The target is a sulfurtransferase from Saccharospirillaceae, or possibly one domain of it, and the binder is an antibody Fv.

Target sequence: MSLTTDHQGFLLDAQHWTDDWAGATAGALGLPWQELDQQLVAALRQFYFTFDLSPPMRPLVKHIKTEFGPDIGNSIWLMHRYGESPARALALLAGLPKPKNCL

Starting Fv: VH: EVQLVESGGGLVQPGGSLRLSCAASGFNVSNVGATWVRQAPGKGLEWVSYIPRYEGPSYYADSVKGRFTISRDNSKNTLYLQMNSLRAEDTAVYYCARINTDRDTPGLDVWGQGTLVTVSS VL: DIQMTQSPSSLSASVGDRVTITCQASQDDVFFFNWYQQKPGKAPKLLIYDVSTLYTGVPSRFSGSGSGTDFTFTISSLQPEDIATYYCQQFDYPRTTFGQGTKVEIK

The predicted pose of the binder on its target:
Amino acid sequence: MSLTTDHQGFLLDAQHWTDDWAGATAGALGLPWQELDQQLVAALRQFYFTFDLSPPMRPLVKHIKTEFGPDIGNSIWLMHRYGESPARALALLAGLPKPKNCL
Amino acid sequence: EVQLVESGGGLVQPGGSLRLSCAASGFNVSNVGATWVRQAPGKGLEWVSYIPRYEGPSYYADSVKGRFTISRDNSKNTLYLQMNSLRAEDTAVYYCARINTDRDTPGLDVWGQGTLVTVSS
Amino acid sequence: DIQMTQSPSSLSASVGDRVTITCQASQDDVFFFNWYQQKPGKAPKLLIYDVSTLYTGVPSRFSGSGSGTDFTFTISSLQPEDIATYYCQQFDYPRTTFGQGTKVEIK
Repeated sequence: MSLTTDHQGFLLDAQHWTDDWAGATAGALGLPWQELDQQLVAALRQFYFTFDLSPPMRPLVKHIKTEFGPDIGNSIWLMHRYGESPARALALLAGLPKPKNCL
Repeated sequence: EVQLVESGGGLVQPGGSLRLSCAASGFNVSNVGATWVRQAPGKGLEWVSYIPRYEGPSYYADSVKGRFTISRDNSKNTLYLQMNSLRAEDTAVYYCARINTDRDTPGLDVWGQGTLVTVSS
Repeated sequence: DIQMTQSPSSLSASVGDRVTITCQASQDDVFFFNWYQQKPGKAPKLLIYDVSTLYTGVPSRFSGSGSGTDFTFTISSLQPEDIATYYCQQFDYPRTTFGQGTKVEIK
């Protein structure tokens, strides 16, 4: 299914997101897509549908730390895996709007 | 044009129940998250409950958890707060408020006028 | 739970004075931070969101700043219509908390 994105690649309607689209997007962006990444994306989607916003970096780190522990719920681990803006990368994969204060 | 109007407040005895209503106009309650905030006479603002825009659990302050239930009826464009096992310390003006996240940060941008709940023997 | 402590609890100032209110969080986990104005007998109104951004229609004499645990609200030149109680608020999902309020009066 073809899903509509904005000019930066963010999905226009978060409710149209699918696992298949996310996997294809990860491949196109050169991002990891293991079971852990899928769990992280699911956690971001839970955050979004609970609070109606994409988590910026600090709330993102706190949310991941709470759900997955401090070994991955920290900026160093997330930046190593997803690059300089984990909040942006994970929002792209999660089909969520661009987070505030990311490039 | 955008408005919230609370109703259903009144005098009730300890242990009693009330249901507050919050009717919206100028927007759909299905498109936003919402909250109840209360203010005891002469006191500050206290968050009571939050209902997400989307399907999912609602959230409550520890002081009301298990006794209060927030809900939404999209067909009536109305939010509700069911209050059970009321206590004297629940005496307050109850406000409903809309959560605006359009700028990627939450803010309570529309409030109702409030409805007074008095719990007294 | 993050506690928000405002200082002072009340103040009196003259028209034209600079008024400063502080809000201190109990933890360095405040990411979403707002200020509200409540005039006597009225519902609160959103003044400032995201620490420093004025909500639509809010006069430029109001400002906010801060980070970490320390946040500041300023009225650069107090006007008679600014008599109100001011509240800080933070969102620590799934909860939100308000400061206890600061009552501002004219001398």

The site combines helical residues, including F47–F51, R58, P59 and K62, with loop residues around D52–P56 and P97–N101. All structures here are computer models, and effects on binding are predicted from them rather than measured. Numbering is sequential along each chain; binder residues carry VH or VL, and unprefixed residues belong to the target. Each mutant is compared with its parent, the best design up to that point.

## VH D102R and VL F31G

Introduced into the starting design, VH D102R with VL F31G is predicted to loosen binding sharply. In the parent, VH D102 has no stable contact, while VL F31 lies against R58, P59 and K62. The mutant cannot be placed reliably, so contacts cannot explain the loss. Both substitutions are discarded.

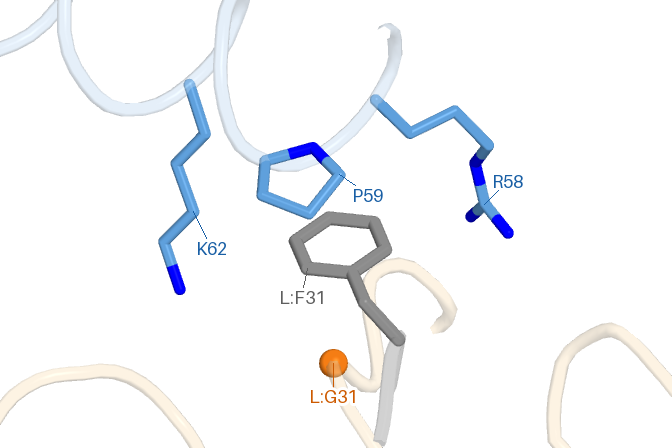
VL F31G, overlaid on the parent's pose near R58, P59 and K62, with the old side chain gray, the new orange and target residues blue. In every panel, a dashed line is a polar contact in that particular model; the text counts only contacts that most of the models share.

## VH D104Q

VH D104Q appears to boost predicted binding greatly. The CDR-H3 aspartate touches K100 without a salt bridge, whereas glutamine rests against L53 and P97, and VH T105 takes up the K100 contact. A longer, uncharged side chain probably suits these nonpolar neighbors better. This mutant becomes the parent.

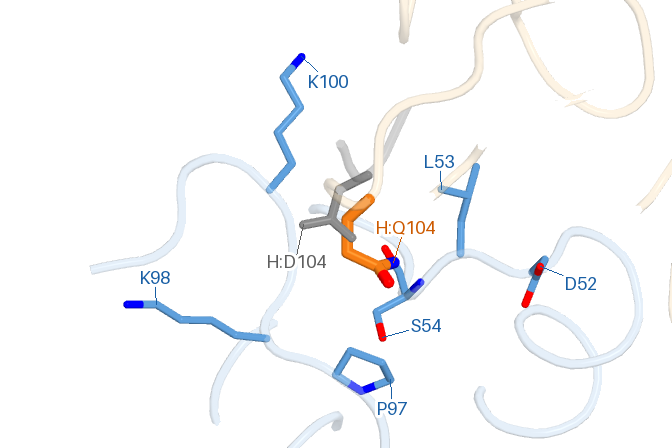
VH D104Q with L53, P97 and K100.

## VL F31L

The modelled effect of VL F31L is to weaken binding. Leucine in CDR-L1 keeps the P59 contact but loses R58 and K62, suggesting that this position needs to engage all three. The parent is retained.

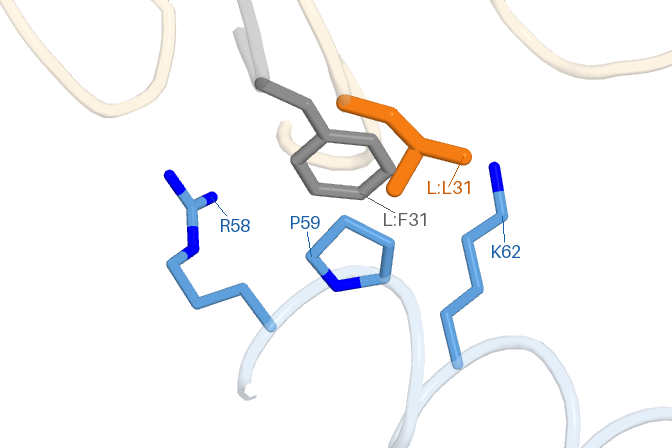
VL F31L beside R58, P59 and K62.

## VH Y50V and VH T105D

In this binder, VH Y50V with VH T105D reduces predicted binding. VH D105 gains a salt bridge to K100, but valine loses the tyrosine's hydrogen bond to the T50 backbone and its packing against F51. The pose shifts, and VH Y59 leaves T50 and F51. The new charge pair apparently fails to compensate, and neither substitution is kept.

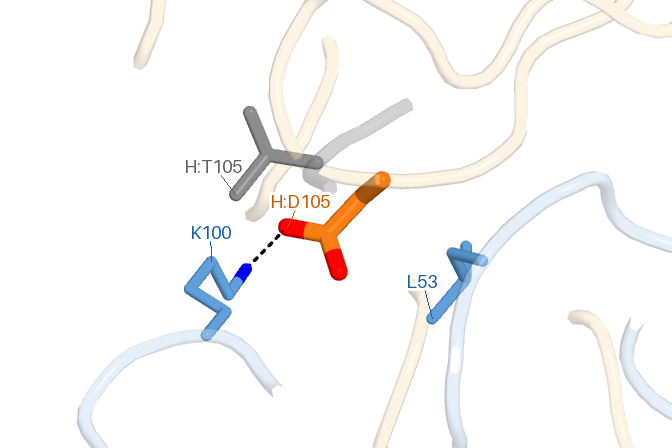
VH T105D near L53 and K100.

## VL D50S and VL D92E

The mutant carrying VL D50S and VL D92E is expected to bind less well. Serine, short and neutral, gives up the CDR-L2 salt bridge to K100. VL E92 only grazes K62, losing the parent's backbone hydrogen bond. Either loss could be responsible, and the parent stands.

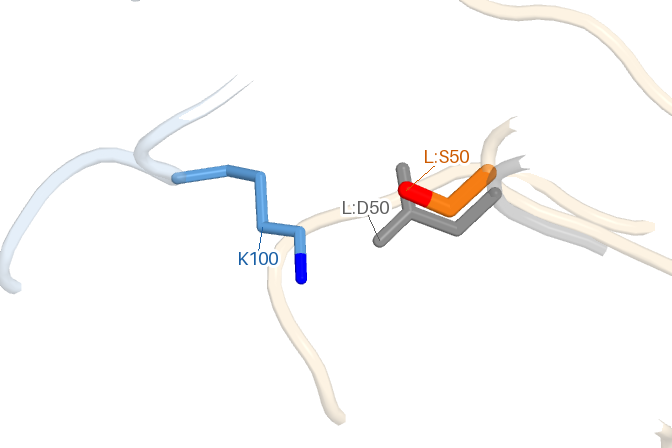
VL D50S opposite K100.

## VH Q104G and VH T105E

Engineered into the parent, VH Q104G with VH T105E loosens modelled binding. Glycine has no side chain to cover L53 and P97, the likely cost. Glutamate contacts K100 as threonine does, without forming a salt bridge. The pair is dropped.

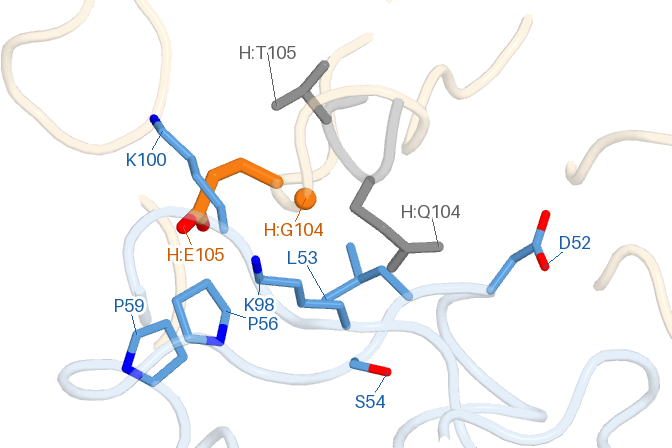
VH Q104G and VH T105E with L53, S54 and K100.

## VL D28E and VL F32L

VL D28E with VL F32L appears to compromise predicted binding severely. Glutamate keeps the charge but loses both the salt bridge and the backbone hydrogen bond to R58, suggesting that geometry matters. Leucine loses the ring's contacts with L53, P56 and K100, and VH T101 also releases D52 and L53. The mutant is set aside.

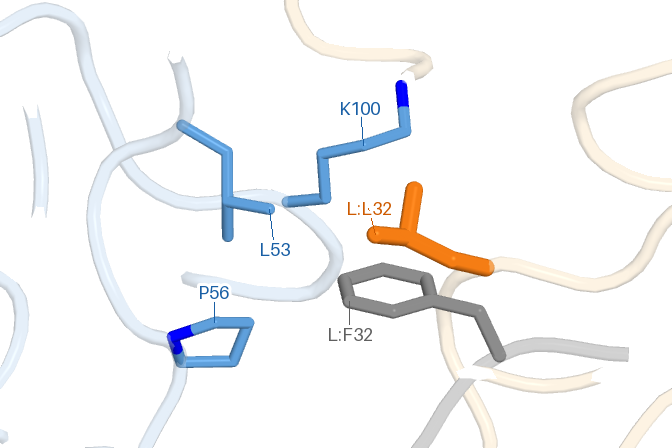
VL F32L near L53, P56 and K100.

## VH Y50S and VH Y59V

Together, VH Y50S and VH Y59V greatly weaken computed binding. The two CDR-H2 tyrosines cover T50 and F51, with VH Y50 hydrogen bonding to the T50 backbone. Neither replacement holds a contact, presumably because both are too short. The tyrosines stay.

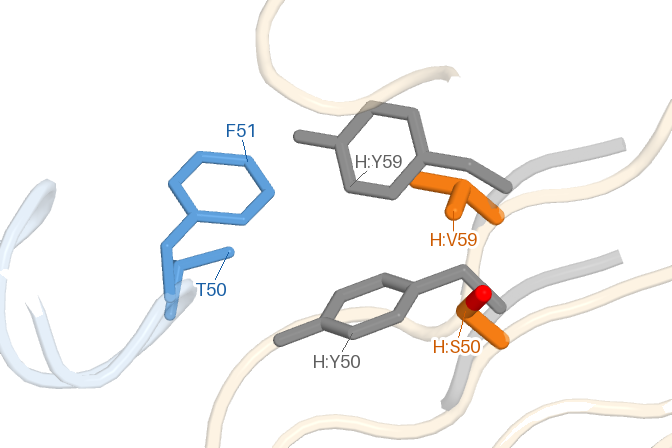
VH Y50S and VH Y59V facing T50 and F51.

## VH Q104G and VL P94V

Combining VH Q104G with VL P94V reduces predicted binding. Glycine again sacrifices packing against L53 and P97. Valine loses the CDR-L3 proline's contact with F51, as do VH Y50 and VH Y59. Uncovering F51 may add to the cost, and the parent is unchanged.

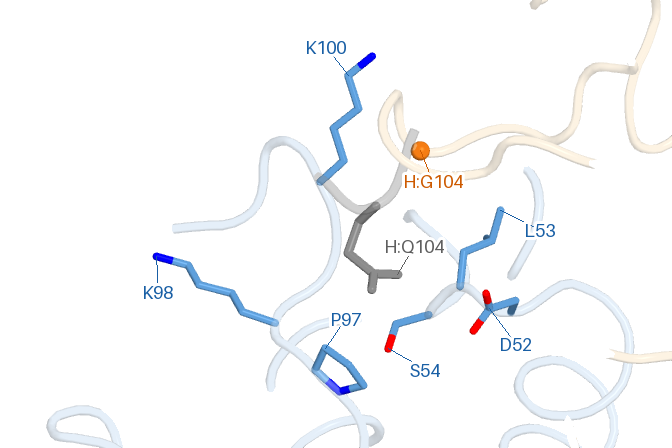
VH Q104G among L53, P97 and K100.

## VH Y54R and VL D28S

The VH Y54R, VL D28S mutant is predicted to bind worse. Arginine preserves the tyrosine's F49 contact and adds Q15. Serine keeps the backbone hydrogen bond to R58 but cannot form the salt bridge, a plausible cause, although VL V30 also loses its bond to R58. Neither substitution is adopted.

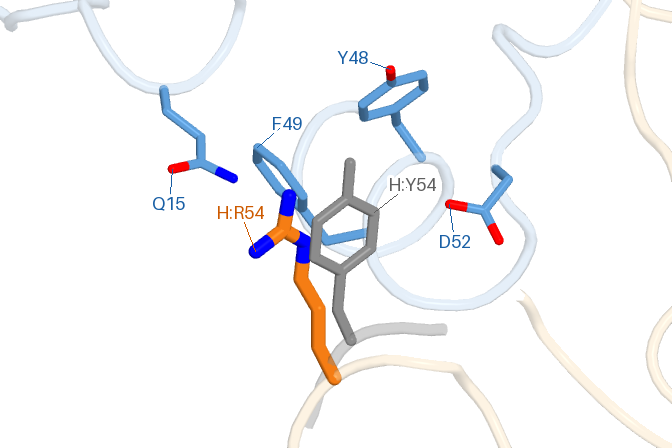
VH Y54R with Q15, Y48 and F49.

## VH Q104N and VH P106R

In the parent, VH Q104N with VH P106R loosens modelled binding drastically. The shorter asparagine touches L53 but misses P97. Arginine trades the proline's L53 packing for contacts with F51, including a hydrogen bond to its backbone. VH T101 loses its hydrogen bonds to D52, suggesting a disturbed CDR-H3. Both are rejected.

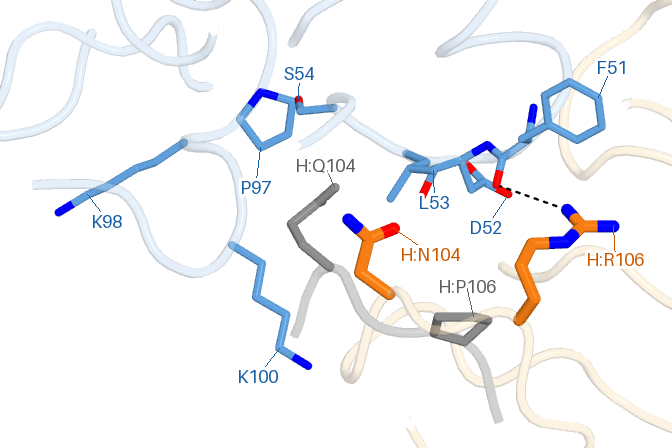
VH Q104N and VH P106R around F51, D52, L53 and P97.

## VH T105I and VL P94F

VH T105I with VL P94F appears to damage predicted binding heavily. The original residues contact K100 and F51, respectively. Added bulk may crowd the interface, but without a dependable model of the complex the cause is unresolved. The parent remains.

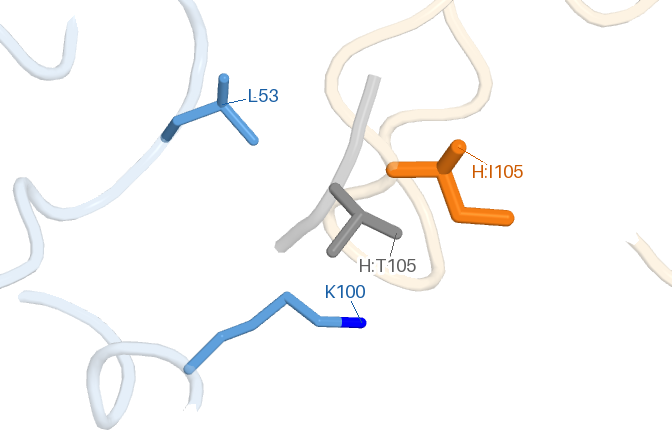
VH T105I beside L53 and K100.

## VL F31G

On its own, VL F31G is computed to weaken binding. Glycine only brushes P59, leaving R58 and K62, and the backbone hydrogen bonds from VL V30 and VL D92 to those residues disappear. The side chain thus seems to help seat the light chain on this helix. The substitution is discarded.

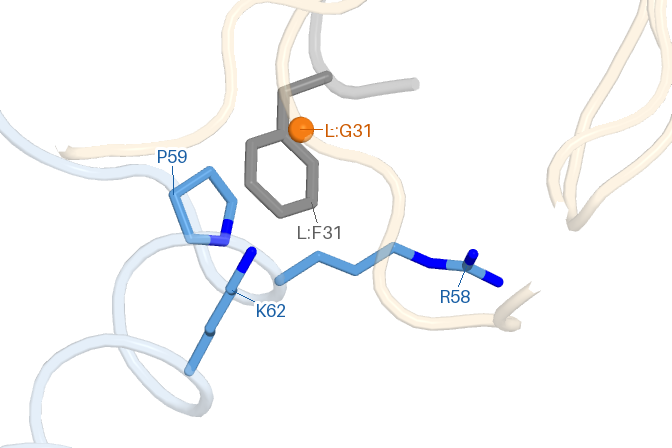
VL F31G opposite R58, P59 and K62.

## VL F32Y and VL D92Y

In this binder, VL F32Y with VL D92Y boosts predicted binding. VL Y32 keeps a ring against L53 and K100, though not P56, and VL Y92 hydrogen bonds to K62 in place of the aspartate's backbone bond. VL D29 gains a salt bridge to K62, and VH Y54 a hydrogen bond to Y48. These polar gains may outweigh some lost packing, but neither substitution can be credited alone. This mutant is the new parent.

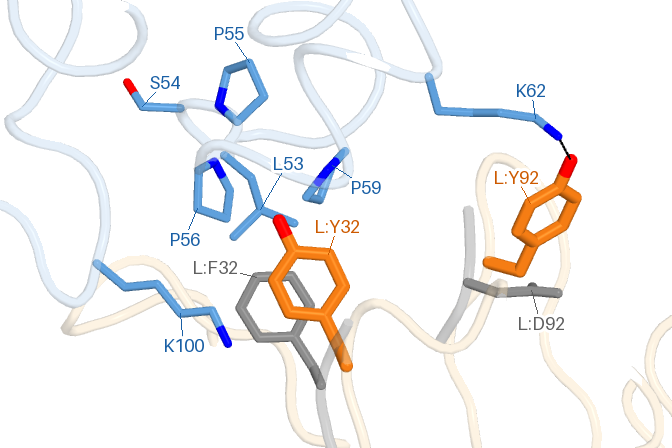
VL F32Y and VL D92Y with L53, P56, K62 and K100.

## VH Y54W and VL F31G

The mutant with VH Y54W and VL F31G is expected to bind far worse. Tryptophan still lies against Q15, Y48 and F49, while its hydrogen bond moves from Y48 to D52. Glycine loses R58, P59 and K62 entirely. Its earlier result makes it a likely contributor, though tryptophan may add to the loss. Neither is kept.

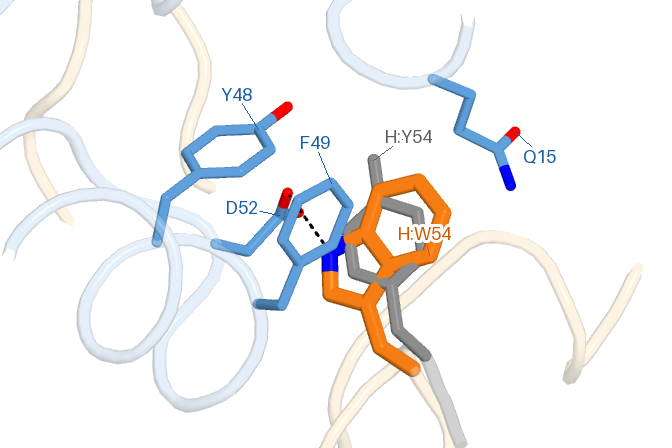
VH Y54W among Q15, Y48, F49 and D52.

## VH R103Y and VL P94S

Added to the parent, VH R103Y with VL P94S loosens predicted binding. VH residue 103 only skims K100 in either form. Serine, like valine, loses the proline's F51 contact, the more probable cause, and VL Y32 also leaves K100. The parent is retained.

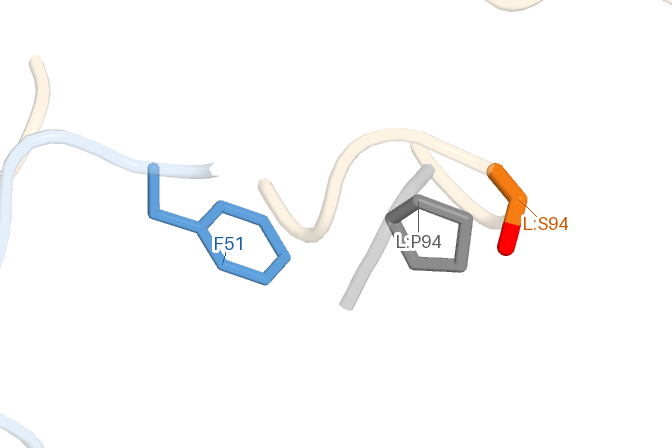
VL P94S next to F51.

## VL D29Y and VL F31Y

VL D29Y with VL F31Y appears to compromise modelled binding severely. VL Y29 loses the salt bridge to K62, and VL Y31 touches only P59. VL D28 and VL V30 also lose their bonds to R58. A bulkier, less acidic CDR-L1 probably fits this basic helix poorly, and the pair is dropped.

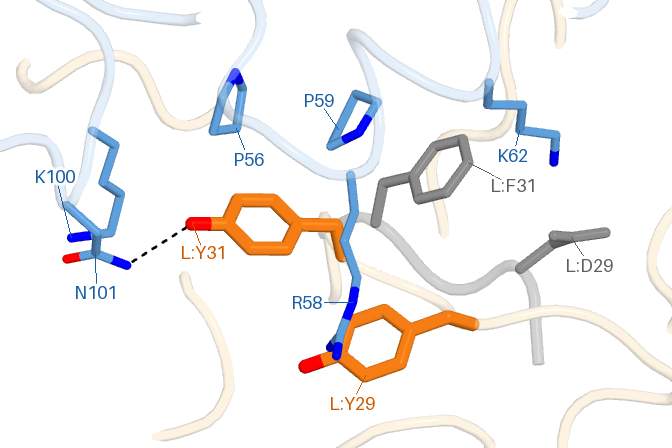
VL D29Y and VL F31Y near R58, P59 and K62.

## VL F31E and VL Y93L

The predicted effect of VL F31E with VL Y93L is to strengthen binding. Glutamate preserves packing against R58 and P59 and adds a salt bridge to K62, so a ring is evidently not essential here. Leucine retains the tyrosine's contacts with F47 and F51, and its backbone gains a hydrogen bond to K62. Better pairing with K62 may explain the gain, though the individual contributions are unknown. Both are carried forward.

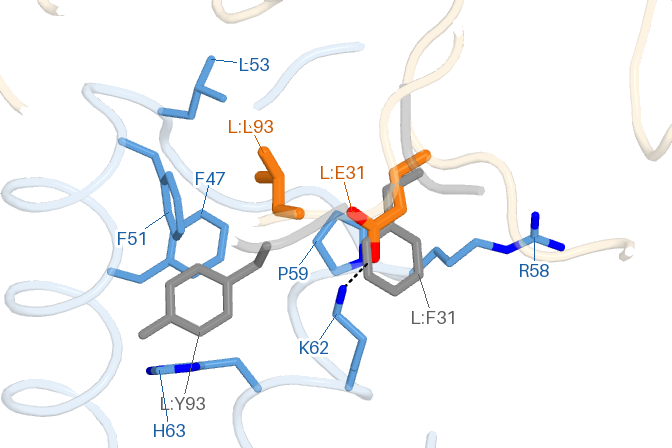
VL F31E and VL Y93L with F47, F51, R58, P59 and K62.

## Final design and interface preferences

The best design carries VH D104Q and VL F31E, F32Y, D92Y and Y93L. Its interface is modelled with confidence, and it is predicted to bind far better than the starting Fv.

Final Fv: VH: EVQLVESGGGLVQPGGSLRLSCAASGFNVSNVGATWVRQAPGKGLEWVSYIPRYEGPSYYADSVKGRFTISRDNSKNTLYLQMNSLRAEDTAVYYCARINTDRQTPGLDVWGQGTLVTVSS VL: DIQMTQSPSSLSASVGDRVTITCQASQDDVEYFNWYQQKPGKAPKLLIYDVSTLYTGVPSRFSGSGSGTDFTFTISSLQPEDIATYYCQQFYLPRTTFGQGTKVEIK

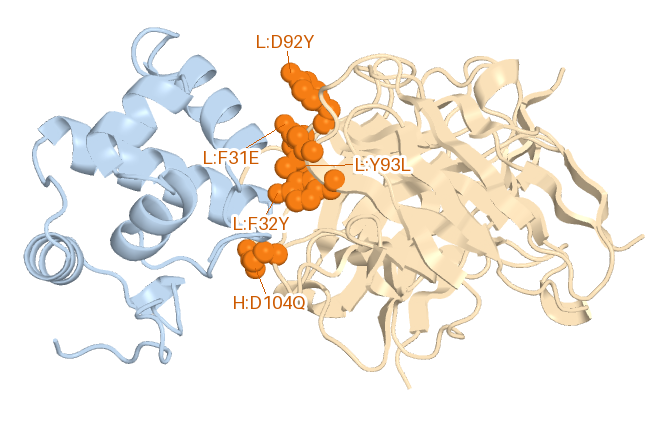
The final complex, with the target pale blue, the binder pale orange and substituted side chains as orange spheres.

The predictions favor close packing over the target's nonpolar center: tyrosines at VH 50 and 59 against T50 and F51, proline at VL 94 against F51, a sizeable hydrophobic residue at VL 93 against F47 and F51, and both a ring at VL 32 and proline at VH 106 against L53. The best-isolated gain is neutral glutamine at VH 104, which in the final model touches P97 and hydrogen bonds to the S54 backbone.

Around this center, they favor complementary charges: VL D28 with R58, VL E31 with K62, VL D50 with K100, and VH R53 with D52, which VH T101 also engages. VL Y92 adds packing against K62.

They disfavor glycine or leucine at VL 31 and, on the evidence of paired substitutions, shortening VH Y50, VH Y59 or VH Q104, replacing either proline, or removing the light-chain salt bridges. A new charge pair does not appear to make up for lost central packing.